Engineer: How does a nanobody hold on to a helical surface where acidic and basic side chains crowd around a few nonpolar ones? That is the problem on Rpo11, a DNA-directed RNA polymerase subunit from a Thermoprotei archaeon.

Target sequence: MVFEEVEVKVLERTPRTLELEIKGEGHTLCNLLVDFLNRHPDVEYASYTIEHPLIGVPRLFIKTKTQDPLKILFETLDELEEILSKLQEKAEEELAETA

Starting nanobody: QVQLQESGGGLVQAGGSLRLSCAASGNTDGILRTGWYRQAPGKEREFVAGIRRRGNINYADSVKGRFTISRDNAKNTVYLQMNSLKPEDTAVYYCAVLYLDLDRSPLPDYYWGQGTQVTVSS

Computed backbone of the complex, before any changes:
């Protein structure tokens, strides 16, 4: 079975707004990403929608106060990777202590 | 729990320099990113500079080339060296960290210092 790759299409970009389609992603990751974006001090508002539940592609919207929203999106994705790495380290540490 | 202590603010003439410090204490292992923000009266708080746990550094366009962020891991302290200061740099400067405590939450959150006043006279 071949995994479908995640594809990103820019629908709109201004100095303080970004709207993307994210093909190949589901509600779980998009909801996590939106939650993380809305915690960012320079994010005014972020949201995620799917216009049609059966055939719609997720749309992510970001509005920022001062910084480039694409830059903030990349920062947020990097932080998610770092969180997963720390979770892996903690799990490995716990297994070593148990053994 | 992490605690932040800012220092180094004060009054300086235009063209002068100041160095701000943000000392972290407590469980500092969870700090993912440290940043400096500033807020002038009647304005929204704005980003100044940030340094990630992995070392990536970002600056606001308005301070690039004049301000330098750095980190001393042995002291758990992040510095903001501010050179060629202008009256427009007058603000309260805040240190903030993106902090992860997996014992409490799978998601990080932002923790803020109390701020230090920087005043640049002409």
């Amino acid at each position: 079975m071949v995994f479908e790759e995640v594809e990103v299409k820019v629908l709109e970009r201004t100095p303080r707004t970004l709207e993307l389609e994210i093909k190949g992603e589901g509600h779980t990751l998009c909801n996590l990403l939106v939650d993380f974006l809305n915690r960012h001090p320079d994010v005014e508002y972020a949201s995620y929608t799917i216009e049609h539940p059966l055939i719609g592609v997720p749309r992510l919207f970001i509005k920022t106060k001062t910084q480039d929203p694409l830059k903030i999106l990349f920062e947020t994705l990097d932080e998610l990777e770092e969180i997963l790495s720390k979770l892996q380290e903690k799990a490995e540490e716990e297994l070593a202590e148990t053994a | 729990q992490v605690q932040l202590q800012e220092s180094g603010g004060g009054l300086v003439q235009a063209g002068g320099s100041l160095r701000l410090s943000c000392a972290a204490s407590g469980n500092t292992d969870g700090i993912l990113r440290t940043g400096w923000y500033r807020q002038a009266p009647g304005k929204e708080r704005e980003f100044v500079a940030g340094i990630r746990r992995r070392g990536n550094i970002n600056y606001a366009d308005s301070v690039k080339g004049r301000f330098t962020i750095s980190r001393d891991n042995a002291k758990n302290t992040v510095y903001l060296q501010m050179n060629s200061l202008k009256p427009e740099d007058t603000a309260v400067y805040y240190c903030a960290v993106l902090y992860l405590d997996l014992d409490r939450s799978p998601l990080p959150d932002y923790y803020w210092g109390q701020g230090t006043q920087v005043t640049v006279s002409s």

Analyst: It has to cover the nonpolar groups while accommodating the charges beside them. All structures and binding effects here are model predictions, not experimental findings. Numbering is sequential along each chain, with no antibody scheme, and substitutions are always in the binder.

Engineer: Take L102P in CDR3, where the leucine rests against the target's Lys86, Leu87 and Lys90. Is the prediction better, worse or a tie?

Analyst: Worse. The variant has no reliable pose. Proline probably loses leucine's reach and restricts the loop's backbone. The starting design remains the running best.

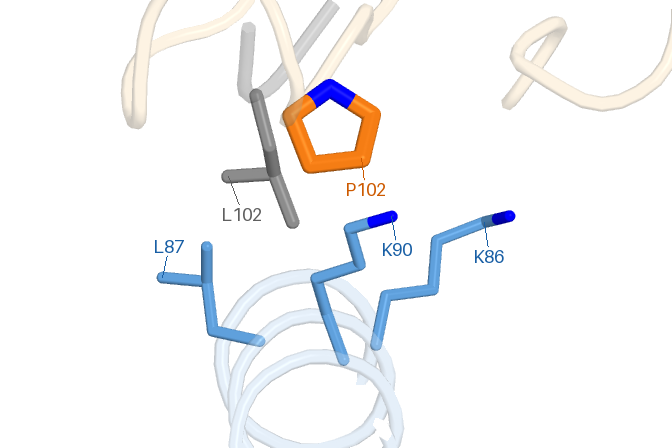
L102P near target Lys86, Leu87 and Lys90, with the old side chain gray, the new one orange and target residues blue. Throughout, dashed lines are the polar contacts of just the one model drawn; the discussion ignores those that don't recur across predictions.

Engineer: Consider R52Y, N58G, L100R and P108G. In CDR2, Arg52 salt-bridges target Asp78, while Asn58 touches Lys71 and hydrogen-bonds to Glu75. In CDR3, Leu100 meets target Ile83 and Lys86, and Pro108 meets Phe36 and Ile83. Is the modelled grip firmer than the running best's?

Analyst: No, less firm, and the placement is uncertain. Arginine brings charge to a nonpolar contact and glycine loosens loops, but no single substitution can be blamed.

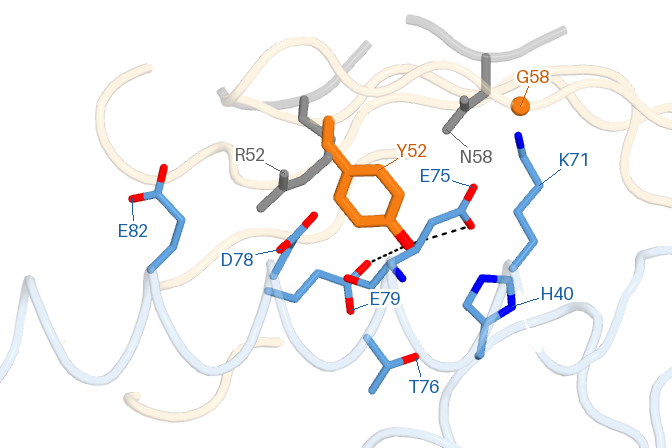
R52Y and N58G with target Lys71, Glu75 and Asp78.

Engineer: CDR1's Arg33 forms a salt bridge with target Glu75. Is R33K predicted to harm or help?

Analyst: It helps, apparently. Lys33 lies against target Glu79 and pairs with its charge instead. The shorter, more compact cation may fit that acid better. This variant becomes the running best.

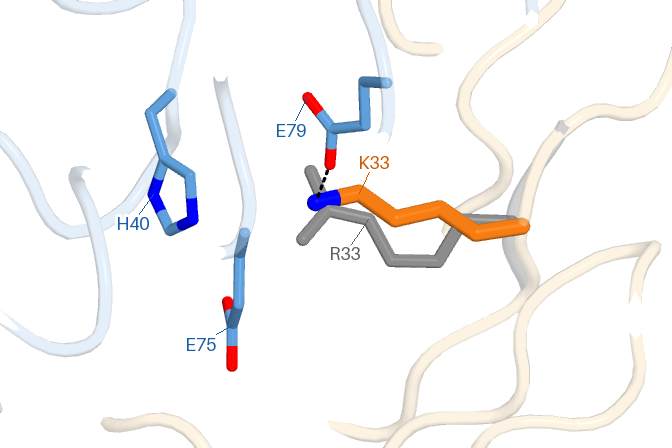
R33K with target His40, Glu75 and Glu79.

Engineer: How would you label D29I, R54F, L98I and L100H? Asp29 in CDR1 hydrogen-bonds through its backbone to target Lys86. Arg54 in CDR2 pairs with target Glu81 and touches Glu82. CDR3's Leu98 leans on target Glu79, and Leu100 on Ile83 and Lys86.

Analyst: Far worse in the prediction, with no settled pose. Phenylalanine cannot replace a salt bridge, though any of the other substitutions could contribute.

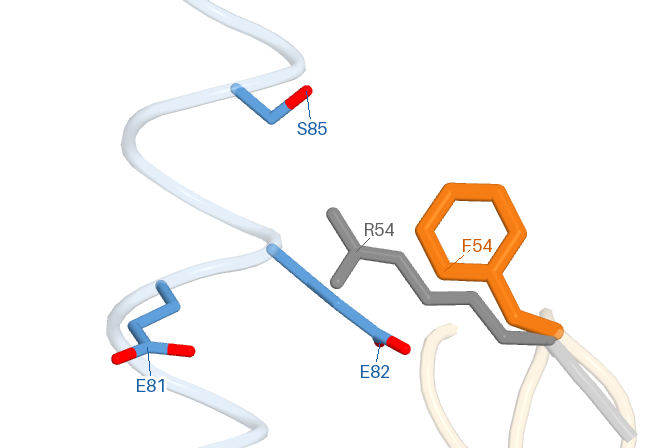
R54F with target Glu81, Glu82 and Ser85.

Engineer: Would D29W, N58Q, L102W and P108E give firmer predicted binding? Asp29, Asn58 and Leu102 keep their original contacts. Pro108, besides meeting target Phe36 and Ile83, now has a backbone hydrogen bond to Arg39.

Analyst: No, far weaker, and the model cannot place the binder convincingly. Tryptophan may be too bulky, or glutamate unwelcome against nonpolar residues.

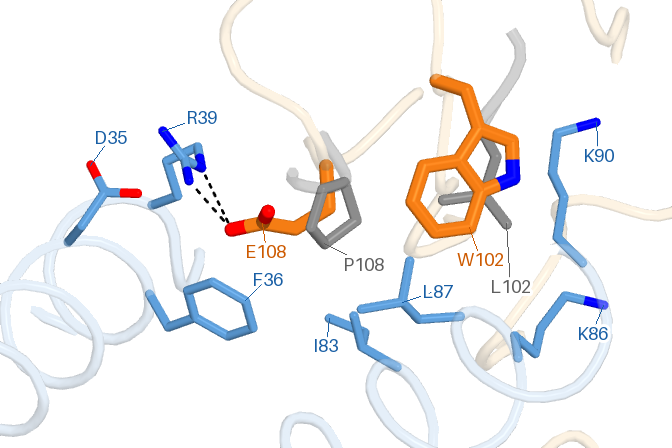
P108E and L102W with target Phe36, Ile83, Lys86, Leu87 and Lys90.

Engineer: Do D29E, Y59I, L98S and D103E harm or help? Asp29's backbone bonds to target Lys86, CDR2's Tyr59 grazes Lys71, Leu98 covers Glu79, and CDR3's Asp103 pairs with Lys90.

Analyst: They are predicted to harm, and no dependable pose emerges. Both acids keep their charge, so losing Leu98's bulk is a plausible cause, though not isolated here.

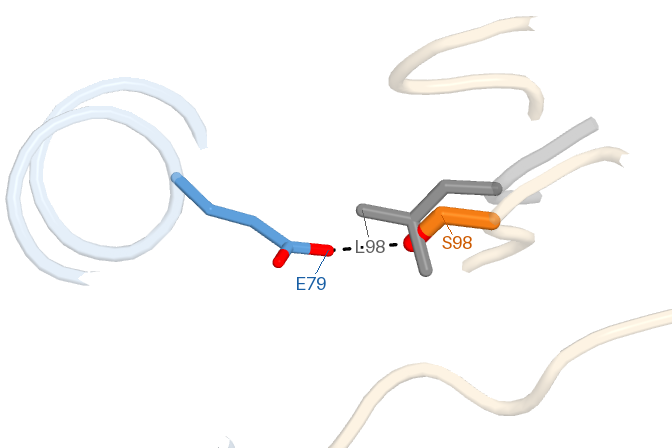
L98S with target Glu79.

Engineer: Give me a verdict on L32R, K33R and L102M. The binder's Leu32, in CDR1, sits on target Glu82, Ile83 and Lys86. Lys33 pairs with target Glu79, and Leu102 lies along Lys86, Leu87 and Lys90.

Analyst: Far worse, as computed, without a trustworthy pose. The variant undoes the helpful lysine and puts a cation near target Ile83 and Lys86, and either could cost it.

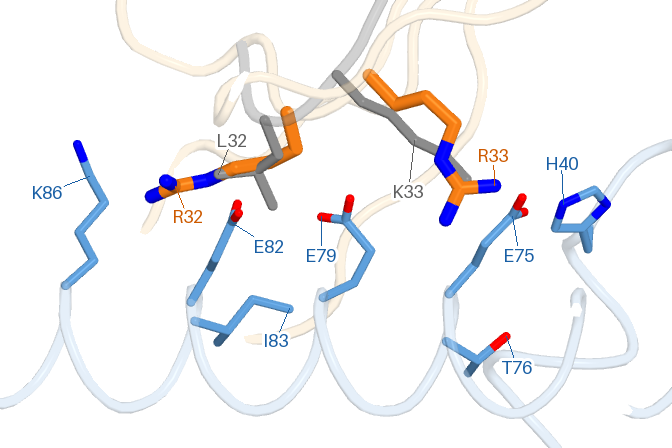
L32R and K33R with target Glu75, Glu79, Glu82, Ile83 and Lys86.

Engineer: I'm curious whether R52L, R53L and L102P tighten the modelled hold. Arg52 pairs with target Asp78. Its neighbor Arg53 touches target Glu82 but lies near the like charge of Lys86. Leu102 still meets target Lys86, Leu87 and Lys90.

Analyst: No, they loosen it, leaving the pose unresolved. L102P was already unfavorable alone, so this says little about the arginines.

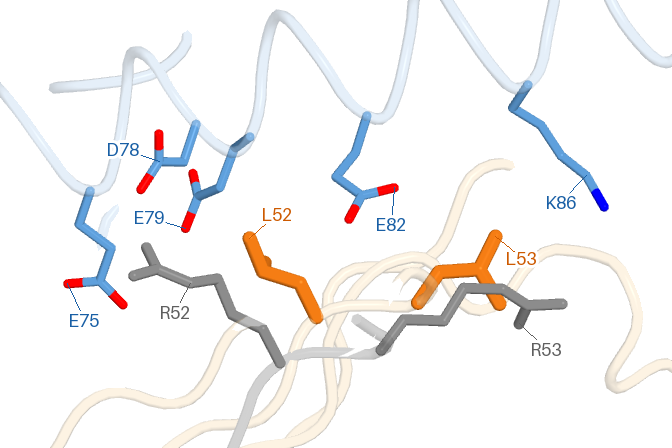
R52L and R53L with target Asp78, Glu82 and Lys86.

Engineer: Are D29R, R52S, N58T and L107M harmful or helpful? Asp29's backbone bonds to target Lys86, Arg52 pairs with Asp78, and Asn58 contacts Lys71 and Glu75. CDR3's Leu107 now touches target Phe36.

Analyst: Helpful, by the prediction. Arg29 keeps the backbone bond, Thr58 keeps its partners, and Ser52 makes no lasting contact. Met107 spreads across the target's Leu32, Asp35 and Phe36. Elsewhere, Lys33 gains a hydrogen bond to target His40, and Arg54 stops packing against Glu82. Methionine's flexible reach may explain the gain, but the substitutions share the credit. All carry forward into the running best.

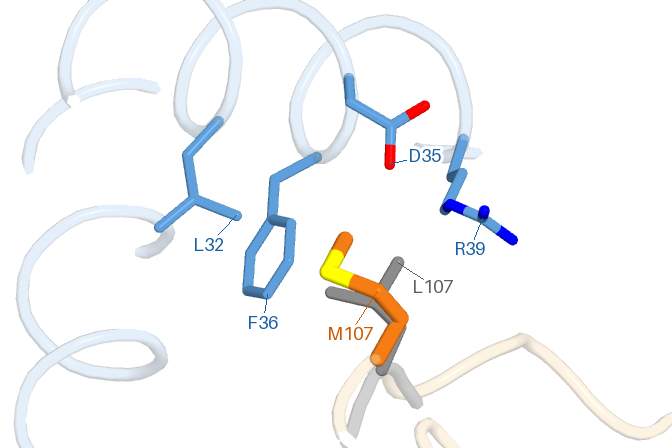
L107M with target Leu32, Asp35, Phe36 and Arg39.

Engineer: Better, worse or tied for R54G, T58A, L98F and Y110E? Arg54 now salt-bridges target Glu82, Thr58 contacts Lys71 and Glu75, and Leu98 touches Glu79. CDR3's Tyr110 lies over target Arg39, His40 and Pro41.

Analyst: The prediction is far worse, with no clear docking position. Removing a cation, a hydroxyl and an aromatic ring probably strips several supports at once.

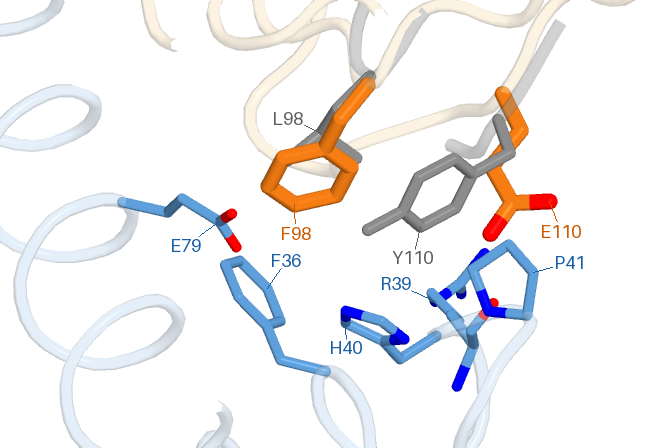
Y110E and L98F, laid onto the earlier design's pose, with target Arg39, His40, Pro41 and Glu79.

Engineer: Does Y110F alone bind more firmly in the model? The tyrosine covers target Arg39, His40 and Pro41.

Analyst: No, less firmly. Phe110 retains only target Pro41. The hydroxyl is the sole difference, so it likely extends or positions the ring toward the more polar neighbors.

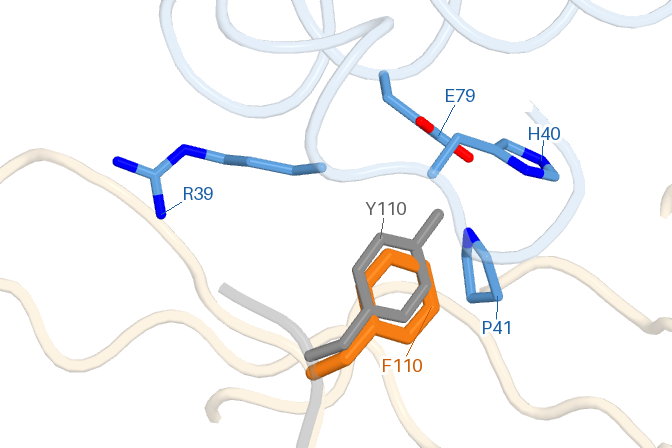
Y110F with target Arg39, His40 and Pro41.

Engineer: And does L98I alone harm or help? The leucine rests on target Glu79.

Analyst: It is predicted to do great harm, and the pose becomes unreliable. That modest contact hardly explains so large a loss. Isoleucine branches closer to the backbone, which may disturb the base of CDR3. This could also account for the earlier variant containing L98I.

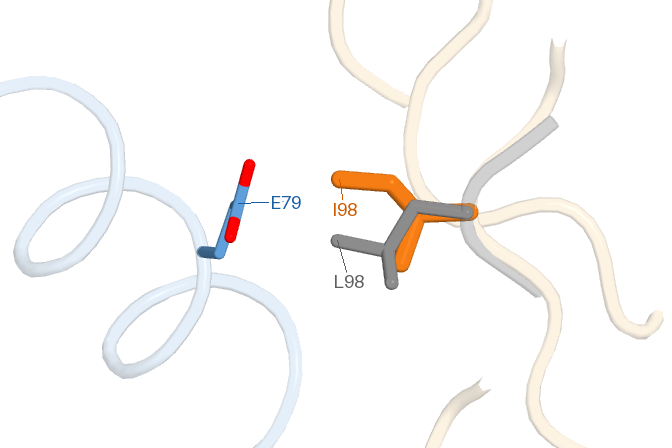
L98I with target Glu79.

Engineer: Rate L32N, P106V and D109Q. The binder's Leu32 meets target Glu82, Ile83 and Lys86. In CDR3, Pro106 brushes target Ile83 and Asp109 salt-bridges Arg39.

Analyst: Far worse, the model says. Asn32 trades its packing for a hydrogen bond to target Glu82, Val106 skims Phe36 and Ile83, and Gln109 only grazes Arg39. CDR3 gains some contacts with target Ile83 and Arg39, but Leu100 leaves Lys86, Leu102 leaves Lys90, and Lys33 loses His40. Lost nonpolar cover at binder position 32 is one likely contributor.

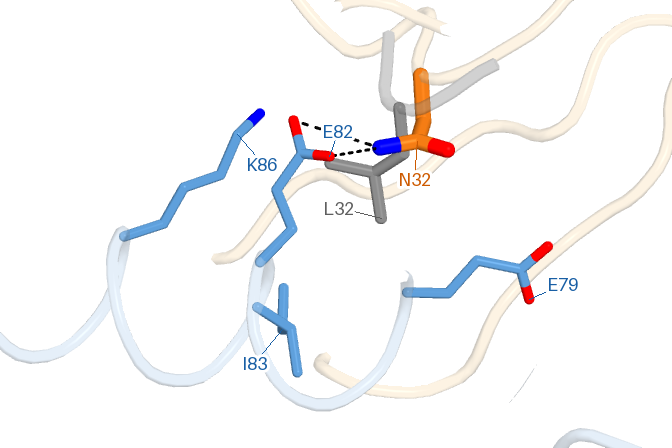
L32N with target Glu82, Ile83 and Lys86.

Engineer: Is the expected hold firmer with K33R, R53S, T58D and M107L? Lys33 engages target His40, Glu75 and Glu79. Arg53 touches target Glu82 near Lys86, Thr58 contacts Lys71 and Glu75, and Met107 spans the target's Leu32, Asp35 and Phe36.

Analyst: No, about as firm. Arg33 keeps only target Glu75, and Leu107 only Phe36. However, Ser53 hydrogen-bonds to target Glu82 without the charge repulsion, and Asp58 salt-bridges Lys71. Gains and losses may cancel, and the running best stays.

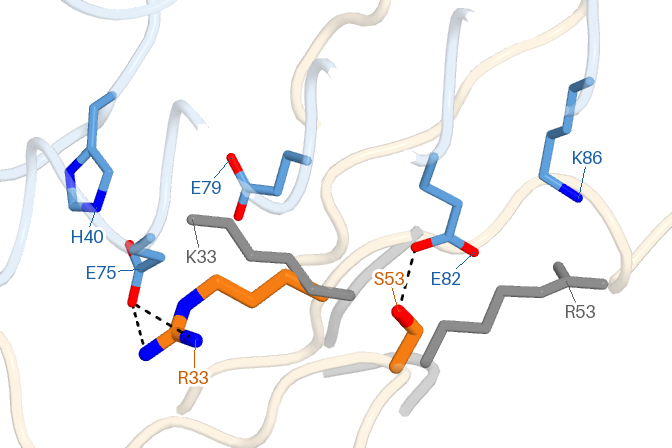
K33R and R53S with target His40, Glu75, Glu79, Glu82 and Lys86.

Engineer: Harmful or helpful for L100E, D109E and Y110N? Leu100 lies on target Ile83 and Lys86, Asp109 pairs with Arg39, and Tyr110 covers Arg39, His40 and Pro41.

Analyst: Very harmful in the model, which finds no convincing arrangement. Replacing both a leucine and an aromatic ring with polar groups probably removes too much packing.

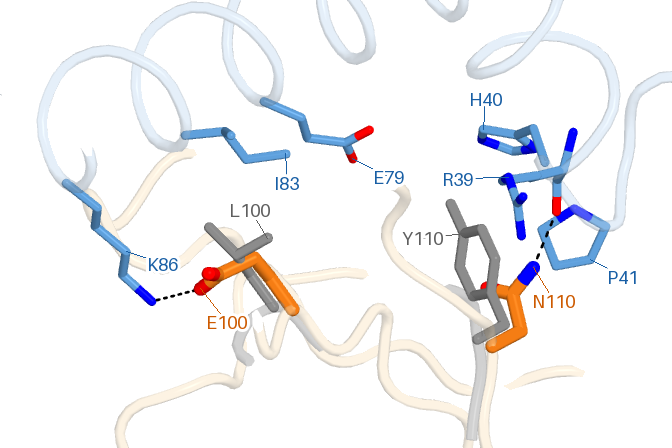
Y110N and L100E with target Arg39, His40, Pro41, Ile83 and Lys86.

Engineer: What label goes on R53V, L100I and D109E? Arg53 touches target Glu82 close to Lys86, Leu100 meets Ile83 and Lys86, and Asp109 salt-bridges Arg39.

Analyst: Better, as predicted. Val53 nestles against target Asp78, Glu79 and Glu82. Ile100 keeps only target Ile83, and Glu109 scarcely reaches Arg39. Ser52 now touches target Glu75 and Arg54 pairs with Asp78, while Lys33 loses its bridge to Glu75 and Leu102 leaves Lys90. Relieving repulsion and seating CDR2 against the acids' carbon stems may outweigh those losses, though no substitution is isolated. This becomes the running best.

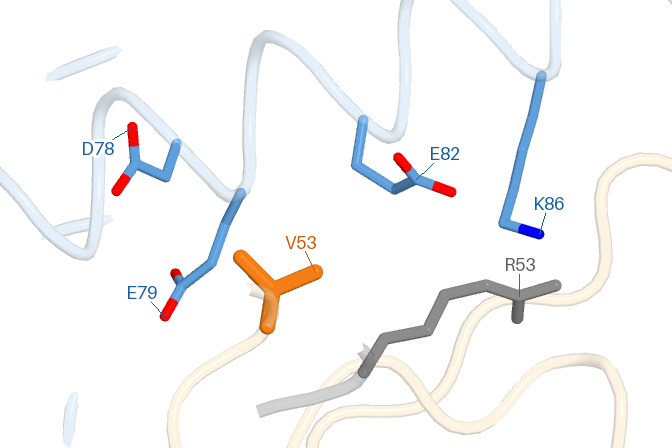
R53V with target Asp78, Glu79, Glu82 and Lys86.

Engineer: Which design comes out best overall?

Analyst: That one, carrying D29R, R33K, R52S, R53V, N58T, L100I, L107M and D109E. It is predicted to be far better than the start, with moderate confidence in its interface.

Final nanobody: QVQLQESGGGLVQAGGSLRLSCAASGNTRGILKTGWYRQAPGKEREFVAGISVRGNITYADSVKGRFTISRDNAKNTVYLQMNSLKPEDTAVYYCAVLYIDLDRSPMPEYYWGQGTQVTVSS

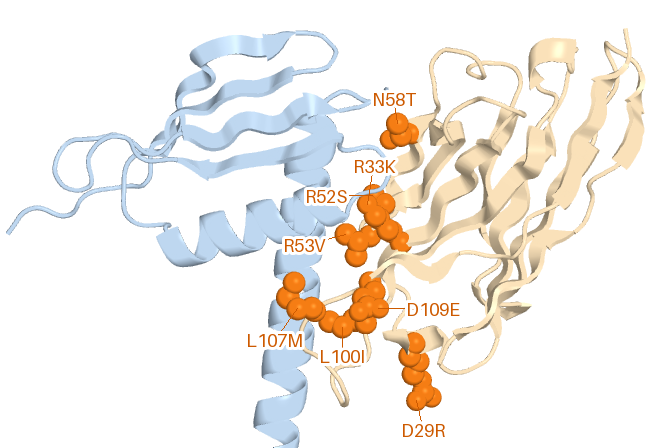
The whole final complex, with the target pale blue, the binder pale orange and side chains that differ from the start as orange spheres.

Engineer: So what does this target want from a binder?

Analyst: The predictions favor nonpolar cover for the target's Leu32, Phe36, Ile83 and Leu87, supplied by binder Leu32, Ile100, Leu102, Met107 and Pro108. Target Pro41 is covered by framework Tyr37 and Trp112 along with Tyr110, while framework Phe47 meets target Gln67.

They also favor well-placed charges: binder Lys33 at target Glu79, Arg54 at Asp78 and Glu81, and Asp103 at Lys90. Small, uncharged side chains at binder positions 52, 53 and 58 fit along the acid-rich helix, though that evidence comes from combined substitutions.

Single substitutions give the clearest guidance: prefer lysine to arginine at 33, keep Tyr110's hydroxyl, and avoid isoleucine at 98 and proline at 102. More tentatively, the predictions argue against polar or charged replacements at binder positions 32, 100 and 108.